# Shaping a nanobody against a YlbF family regulator

A tyrosine, offering a broad ring for packing and a hydroxyl for hydrogen bonding, stands out in the helical site on our target, a YlbF family regulator from Bacillota.

Target sequence: MDLVSKARELGIEISKSDKFIEYKNLYNQVYKDEKNKEMIDDFRKKVVDYQLNYANKGKESEEELKKLENLQNIMMMNQDLGKFLIAETNFSIELKDIYEAIEKELELE

Starting nanobody: EVQLVESGGGVVQPGRSLRLSCAASGFFFGLFSMHWVRQAPGKGLEWIGNIFFFGQTNYNPSLKSLVTISRDDSTNTLYLQMNSLRAEDTAIYYCARSPPGWLLLLRGSYLDYWGKGTLVTVSS

Structure prediction before any mutation:
């Protein structure tokens, strides 16, 4: 079996995992509601903008970070948004573990 | 070594479309999430959007009607399609890489490798 076929098999197994299924279902549920979609998208933009303009440059702003933490707390109080953020994190960890397993086999030293 | 090289920038008239490319090398492109980020003159960095290795895209809400991100894993190339360009879209456009999956950390770094950027100037 060639490498592309093996990669396709891995993709199929990932798509069957509980973490992906829950992520996919909650993604679709959240993004069906326009208010939830806007809240999630706005939150992501603000977090990435903070990373780009403060954290990645080695300068942090406790004031800006606290504003983002307050917004995150508000979103977590919304049951659908809270479940989605948790599911996204769980699936992201699964993907990170898979990536690390692959990279370990490709180390040159 | 990881390299990301943007291309396709230049001077373009308002209302026109432009497609930017990002050529990736030195890593297993098919397992990474890829991002587009821009910086207008005198402004901070602004996230445009990303695409996961499984094709799911997420966009900056204020730009989502104007942009489309795609990837071609067979050529290790990331694309940004921009439509109906305006003067405020003048910026240096960067591609950037993140680990597989989406994990936002308020107190950490997520985008680990960046290109040098390509300048887009929207001018009448």
């Amino acid at each position: 079996m060639d490498l592309v076929s093996k990669a396709r098999e891995l993709g199929i197994e990932i798509s069957k995992s509980d973490k992906f299924i829950e992520y996919k279902n909650l993604y679709n549920q959240v993004y069906k509601d326009e208010k939830n979609k806007e809240m999630i998208d706005d939150f992501r933009k603000k977090v990435v903008d903070y990373q780009l303009n403060y954290a990645n440059k080695g300068k942090e702003s406790e004031e800006e970070l606290k504003k983002l933490e307050n917004l995150q707390n508000i979103m977590m109080m919304n049951q659908d948004l809270g479940k989605f953020l948790i599911a996204e994190t769980n699936f992201s960890i699964e993907l990170k573990d898979i990536y690390e397993a692959i990279e370990k086999e490709l180390e040159l030293e | 070594e990881v390299q990301l090289v943007e291309s396709g920038g230049g001077v373009v008239q308002p209302g026109r479309s432009l497609r930017l490319s990002c050529a990736a090398s030195g890593f297993f492109f098919g397992l990474f999430s890829m991002h587009w980020v821009r910086q207008a003159p005198g402004k901070g960095l602004e996230w445009i959007g990303n695409i996961f290795f499984f094709g799911q895209t997420n966009y900056n809400p204020s730009l989502k009607s104007l942009v489309t991100i795609s990837r071609d894993d067979s050529t290790n190339t990331l694309y940004l399609q921009m439509n109906s360009l305006r003067a405020e879209d003048t910026a240096i456009y960067y591609c950037a890489r993140s680990p597989p999956g989406w994990l936002l950390l308020l107190r950490g770094s997520y985008l680990d490798y960046w290109g040098k950027g390509t300048l887009v100037t929207v001018s009448s």

That tyrosine is target Y99. Both chains are numbered sequentially, without an antibody numbering scheme, and swaps always refer to the binder. Each round is compared with the baseline, the best design so far. Structures and outcomes alike are computed: every verdict comes from a structure predictor's score for the interface, with no assay behind it.

## 1. Y110W

What happens when Y110W puts a larger aromatic ring in CDR3? Computed binding stays about level. Neither version is placed reliably on the target, so there are no contacts to compare, and the start remains the baseline.

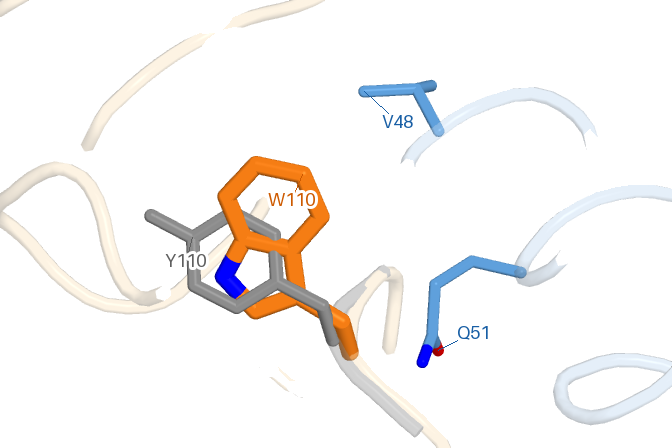
Y110W near target V48 and Q51, with the old side chain gray, the new one orange and target residues blue. In every panel, a dashed line is a polar contact in that particular model; the text goes by what most predictions agree on, which may be fewer bonds.

## 2. L104V/L106Y

Does L104V/L106Y, shortening one CDR3 leucine and making another aromatic, matter? By the score, it is roughly a tie. The binding arrangement stays uncertain, which tells us little about either position, and both leucines stay.

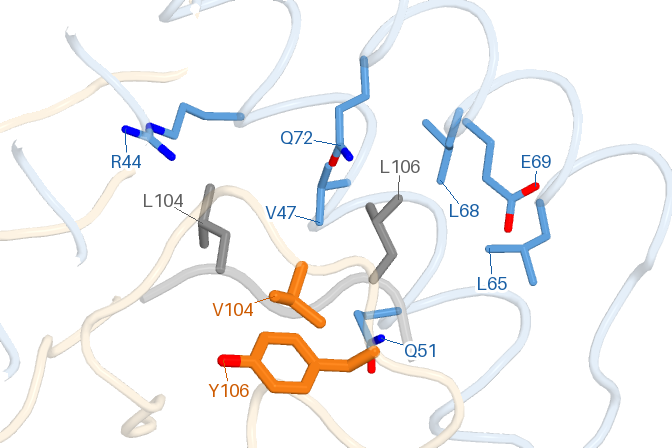
L104V/L106Y with target R44, V47, Q51, L65, L68, E69 and Q72.

## 3. G108N

How does G108N, trading a flexible CDR3 glycine for a polar amide, fare? Computed binding hardly moves. The prediction again settles on no dependable placement, and the baseline is unchanged.

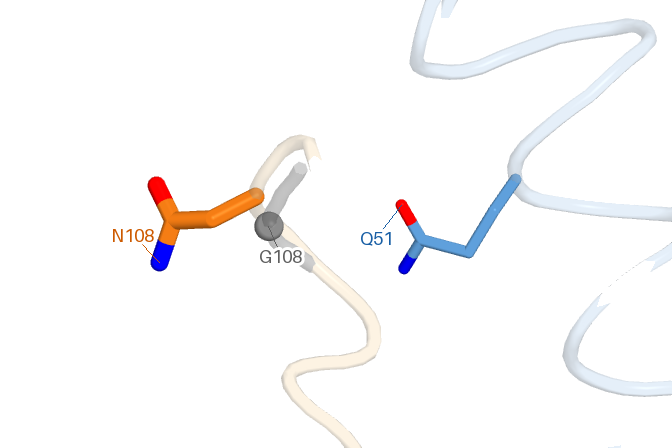
G108N beside target Q51.

## 4. F54M

What if F54M replaces a rigid CDR2 ring with a flexible hydrophobic chain? The variant is about even with the baseline by the score. Without a trustworthy complex, we cannot say what either side chain touches. The binder keeps F54.

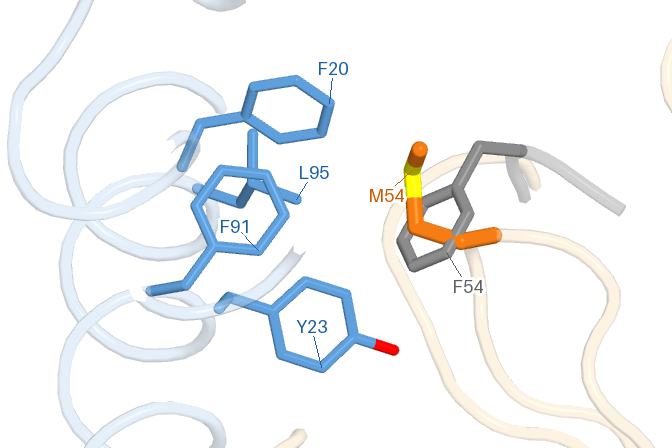
F54M near target F20, Y23, F91 and L95.

## 5. W102S

What comes of W102S, which reduces a bulky CDR3 tryptophan to serine? Computed binding goes up sharply. The nanobody now takes a well-defined position, with its S102 resting against target T89 and hydrogen bonding to it. One inference is that, with the surrounding loops as they currently are, the smaller residue lets CDR3 settle. This variant becomes the baseline.

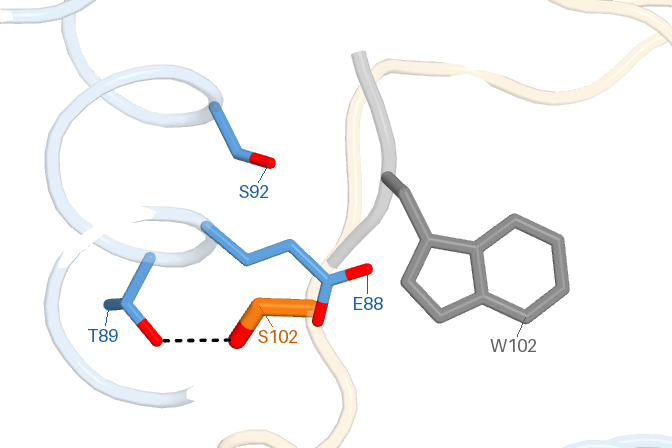
W102S near target E88, T89 and S92, with the earlier binder overlaid on the variant's pose.

## 6. L31D

How does the interface respond to L31D, a negative charge in CDR1? The variant is inferior by the score. Binder L31 lies against target Y99 and hydrogen bonds to it through the backbone, whereas aspartate keeps only the packing. The binder's backbone bonds to target Y27 and E88 also disappear. A carboxylate is costly to strip of water and probably suits this aromatic neighbor poorly, so leucine stays.

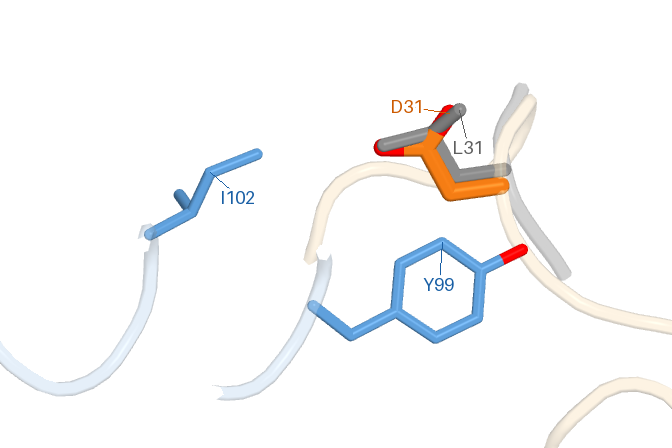
L31D with target Y99 and I102.

## 7. L31Y/N58Y/L104Q

Where does L31Y/N58Y/L104Q, a swap in each CDR, lead? Computed binding goes down, and the baseline holds. Binder Y31 meets target L95 and K96 instead of Y99. Binder Y58 lies against target Y31 and R44 but lacks the asparagine's hydrogen bond to target Y27. Binder Q104 gives up the leucine's contacts with target Q72, L85 and I86, only grazing T89, S92 and I93. Any of these could contribute.

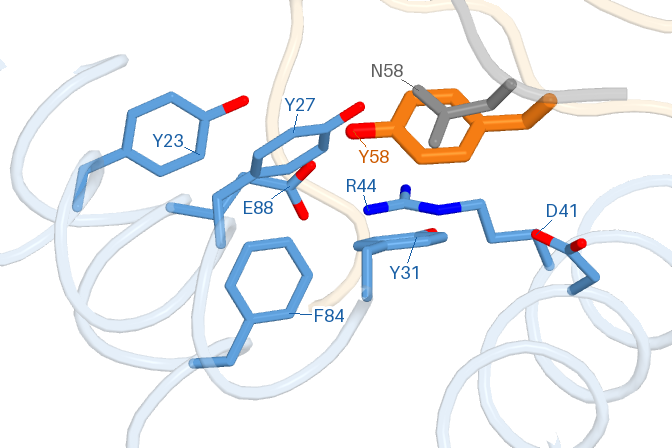
N58Y among target Y23, Y27, Y31, D41, R44, F84 and E88.

## 8. L106T

What does the shorter, more polar side chain of L106T do in CDR3? Computed binding drops steeply. Binder L106 nestles against target V47, L68 and E69, with a backbone hydrogen bond to Q51. With threonine, the whole nanobody loses its reliable placement. The leucine seems to be a hydrophobic anchor, and it is retained. Its replacement in round 2 probably went unnoticed because there was no settled interface to lose.

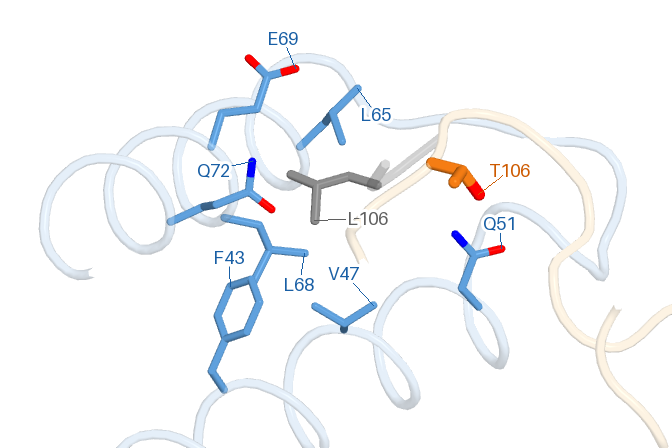
L106T with target F43, V47, Q51, L65, L68, E69 and Q72.

## 9. L31F/S33F/Y110P

What follows when L31F/S33F/Y110P adds aromatic rings to CDR1 and a proline to CDR3? The combination is superior by the score and becomes the baseline. Binder F31 still leans on target Y99, though without the backbone bond. Binder F33 reaches target E88, where serine had no lasting partner, and P110 sits against target Q51, where tyrosine only brushed target N56. Binder Q56 also gains a hydrogen bond to target E88. Broader packing may explain the gain, but no swap can be singled out.

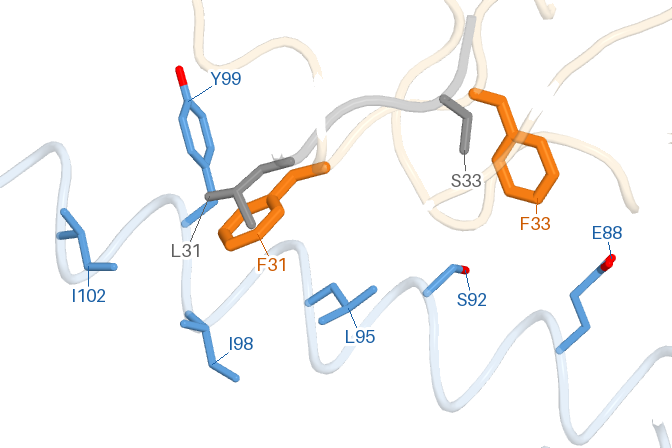
L31F/S33F near target E88, S92, L95, I98, Y99 and I102.

## 10. F28Y

Does the hydroxyl that F28Y adds to CDR1 make a difference? Computed binding goes up, and the swap is carried forward. Either ring only skims target Y99, so the local contacts do not explain the result. Farther away, binder N58 gains a hydrogen bond to target D41.

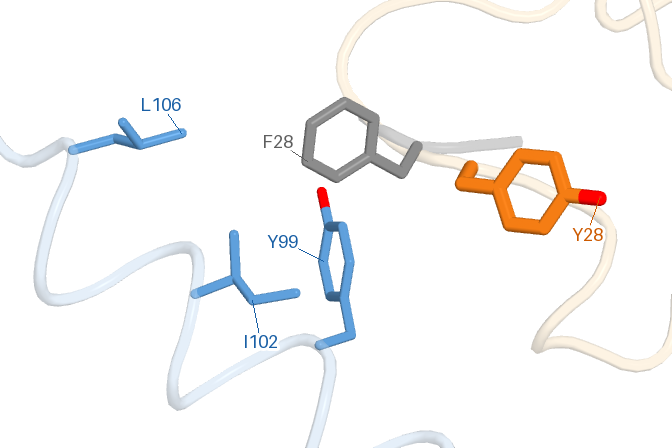
F28Y beside target Y99, I102 and L106.

## 11. Q56G

What is the effect of removing a CDR2 side chain with Q56G? By the score, the result is inferior. Binder Q56 hydrogen bonds to target Y23 and E88 while lying along Y27, and glycine makes no consistent contact. Binder F33 also parts from target E88. The amide plausibly ties CDR2 to these polar groups, and it stays.

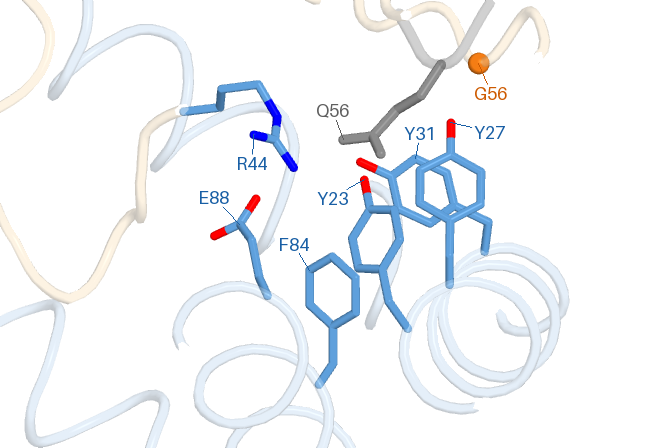
Q56G among target Y23, Y27, Y31, R44, F84 and E88.

## 12. F52I

How does F52I, an aromatic-to-aliphatic swap in CDR2, turn out? Computed binding goes down, so the baseline stands. Binder F52 packs among target Y23, F91, S92 and L95, while isoleucine merely grazes E88. Binder F53 and F54 take over some of that surface, but the hydrogen bonds from binder Q56 to target E88 and binder N58 to target D41 vanish. Isoleucine seems to offer little in return for this rearrangement.

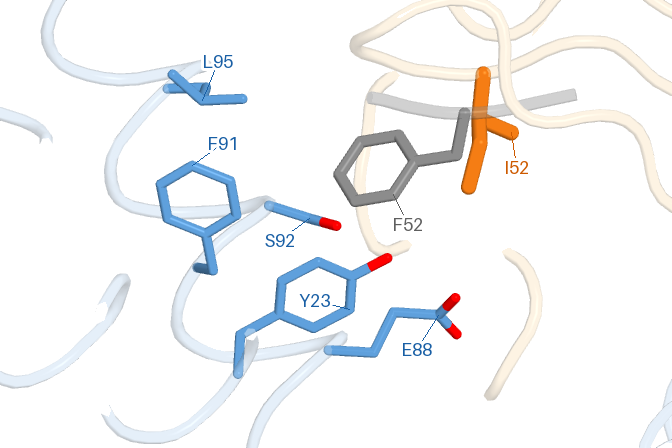
F52I with target Y23, E88, F91, S92 and L95.

## 13. F52D/S102W

What about F52D/S102W, which puts a charge in CDR2 and returns tryptophan to CDR3? The pair is superior by the score and forms the next baseline. Binder D52 hydrogen bonds to target Y27, while binder F53 covers the patch that F52 occupied. Binder W102 spreads over target R44, V47 and V48, replacing a serine whose backbone by now bonds to target Q51. The framework loses backbone bonds to target D49 and N53.

Compare round 5: the value of this tryptophan appears to depend on the rest of the binder, although its share here cannot be separated from the aspartate's.

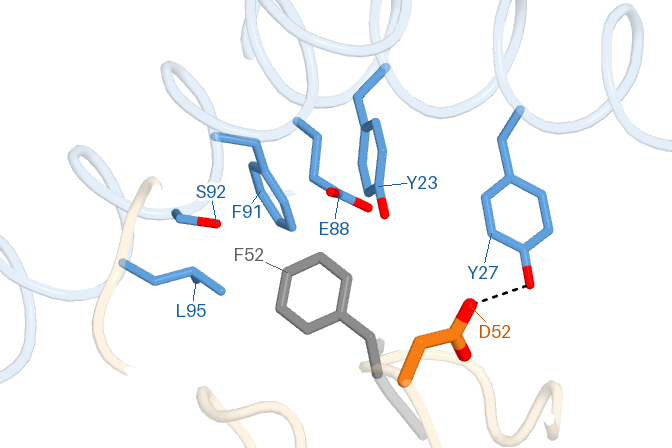
F52D near target Y23, Y27, E88, F91, S92 and L95.

## 14. F53L

What happens when F53L trims the neighboring CDR2 ring to leucine? Computed binding goes up, and leucine joins the baseline. Binder F53 touches target Y23, F91, S92 and L95, whereas L53 keeps only Y23. Meanwhile, binder Y28 gains packing against target G11 and hydrogen bonds to target Y99 and the backbone of A7. The smaller residue may let CDR1 seat more closely, outweighing the local loss.

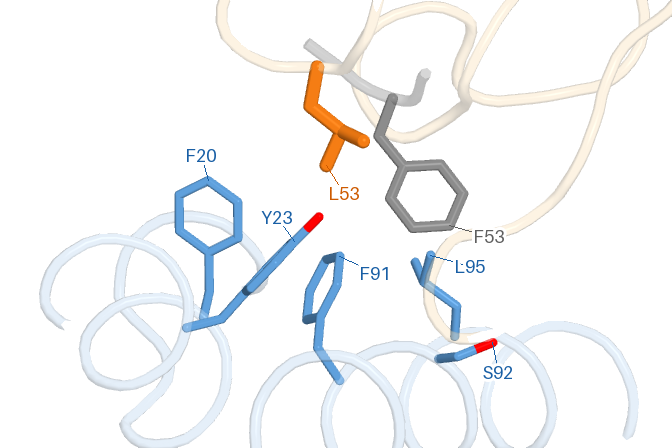
F53L with target F20, Y23, F91, S92 and L95.

## 15. F31Q/L104F/S109T

How does F31Q/L104F/S109T, spanning CDR1 and CDR3, compare? It is inferior by the score and is set aside. Binder Q31 keeps target F91 and L95 but loses the ring's contacts with I14 and F20. Binder F104 adds target M76 and T89 to the leucine's partners, while T109 has a looser hold on target Q51 than serine does. Lost hydrophobic packing in CDR1 is a plausible cause, though this round does not isolate it.

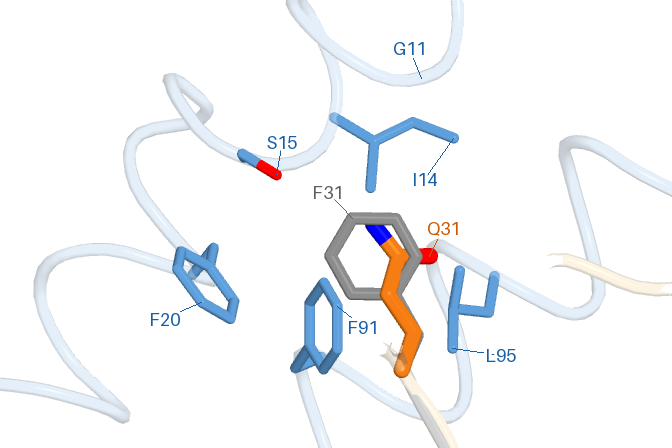
F31Q among target G11, I14, S15, F20, F91 and L95.

## 16. P110Q

What does P110Q do by freeing the CDR3 backbone from proline's ring? Computed binding goes down. Glutamine keeps the contact with target Q51 and even adds a backbone hydrogen bond, but binder L106 slips away from target F43 and Q72. Proline may hold the loop in a shape that seats that leucine, and it remains.

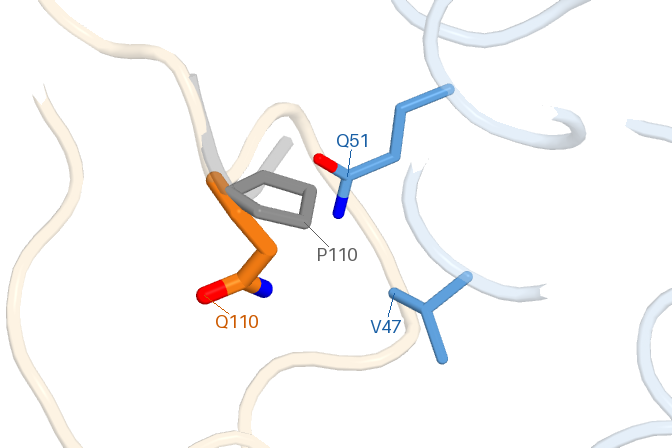
P110Q beside target V47 and Q51.

## 17. F31R

How does a positive charge in CDR1 fare with F31R? The score rates it inferior. Arginine hydrogen bonds to target S15 and still touches F91, but gives up I14, F20 and L95. A polar bond apparently cannot repay the loss of a ring in this greasy pocket, so the binder keeps F31.

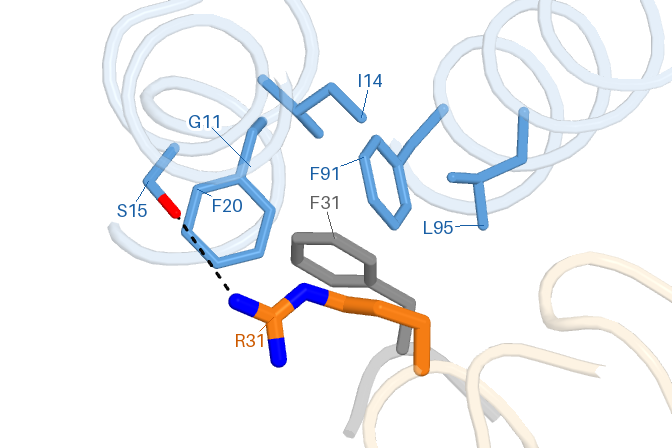
F31R with target G11, I14, S15, F20, F91 and L95.

## 18. F54R/L106N

What results when F54R/L106N makes both CDR2 and CDR3 more polar? Computed binding goes down drastically, and neither swap is kept. In the baseline, binder F54 rests on target F20, Y23, K24 and Y27, and binder L106 fits among target F43, V47, L68, E69 and Q72. The variant cannot be placed with confidence. Round 8 suggests that losing the leucine could be enough, but the arginine may contribute.

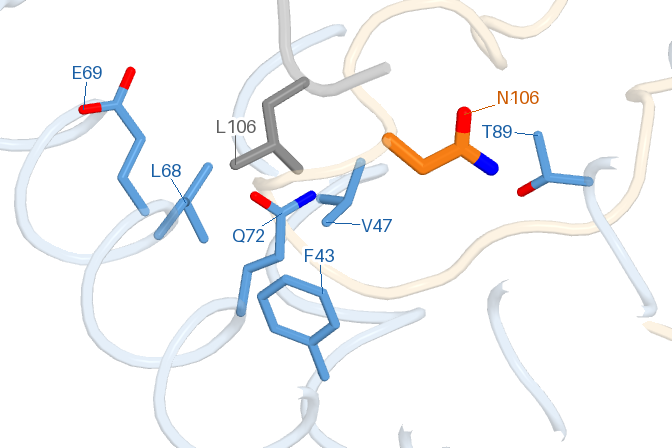
L106N near target F43, V47, L68, E69, Q72 and T89, with the variant overlaid on the earlier design's pose.

## What this target wants from a binder

The best design overall is the variant from round 14, far superior to the start by the score and with a confidently predicted interface. It carries F28Y/L31F/S33F/F52D/F53L/Y110P, with binder position 102 back at tryptophan.

Final sequence: EVQLVESGGGVVQPGRSLRLSCAASGFYFGFFFMHWVRQAPGKGLEWIGNIDLFGQTNYNPSLKSLVTISRDDSTNTLYLQMNSLRAEDTAIYYCARSPPGWLLLLRGSPLDYWGKGTLVTVSS

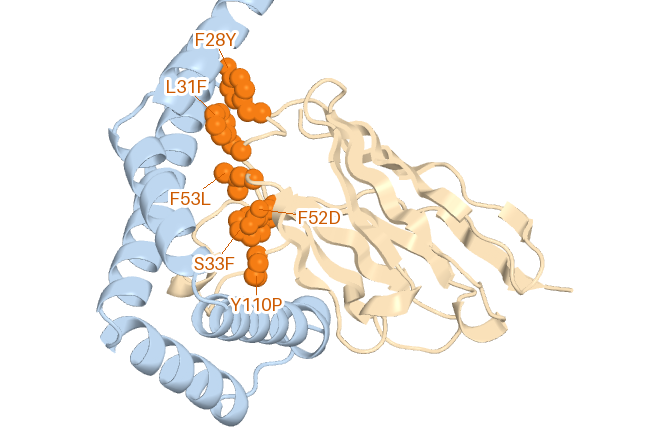
The whole final complex, with the target pale blue, the binder pale orange and side chains that differ from the start as orange spheres.

In CDR3, the predictions most clearly favor leucine at 106, set against target F43, V47 and L68. Binder W102, L103 and L104 extend this hydrophobic surface, and proline is preferred to glutamine at 110. Binder R107 forms salt bridges with target E62 and E69, and framework L45, W47 and W114 cover target V48 and L52, though no swap tests these residues.

In CDR1, they favor phenylalanine at 31 for the pocket of target I14, F20, F91 and L95, and tyrosine at 28 to link target A7 and Y99. In CDR2, the favored combination is D52, L53, F54 and Q56, which meets target Y23 and Y27 with both packing and hydrogen bonding.

The predictions argue against polar replacements at binder 106, charges at 31, isoleucine at 52 and glycine at 56. They also discourage judging a swap by a new hydrogen bond alone, since against this target it may come at the cost of hydrophobic packing.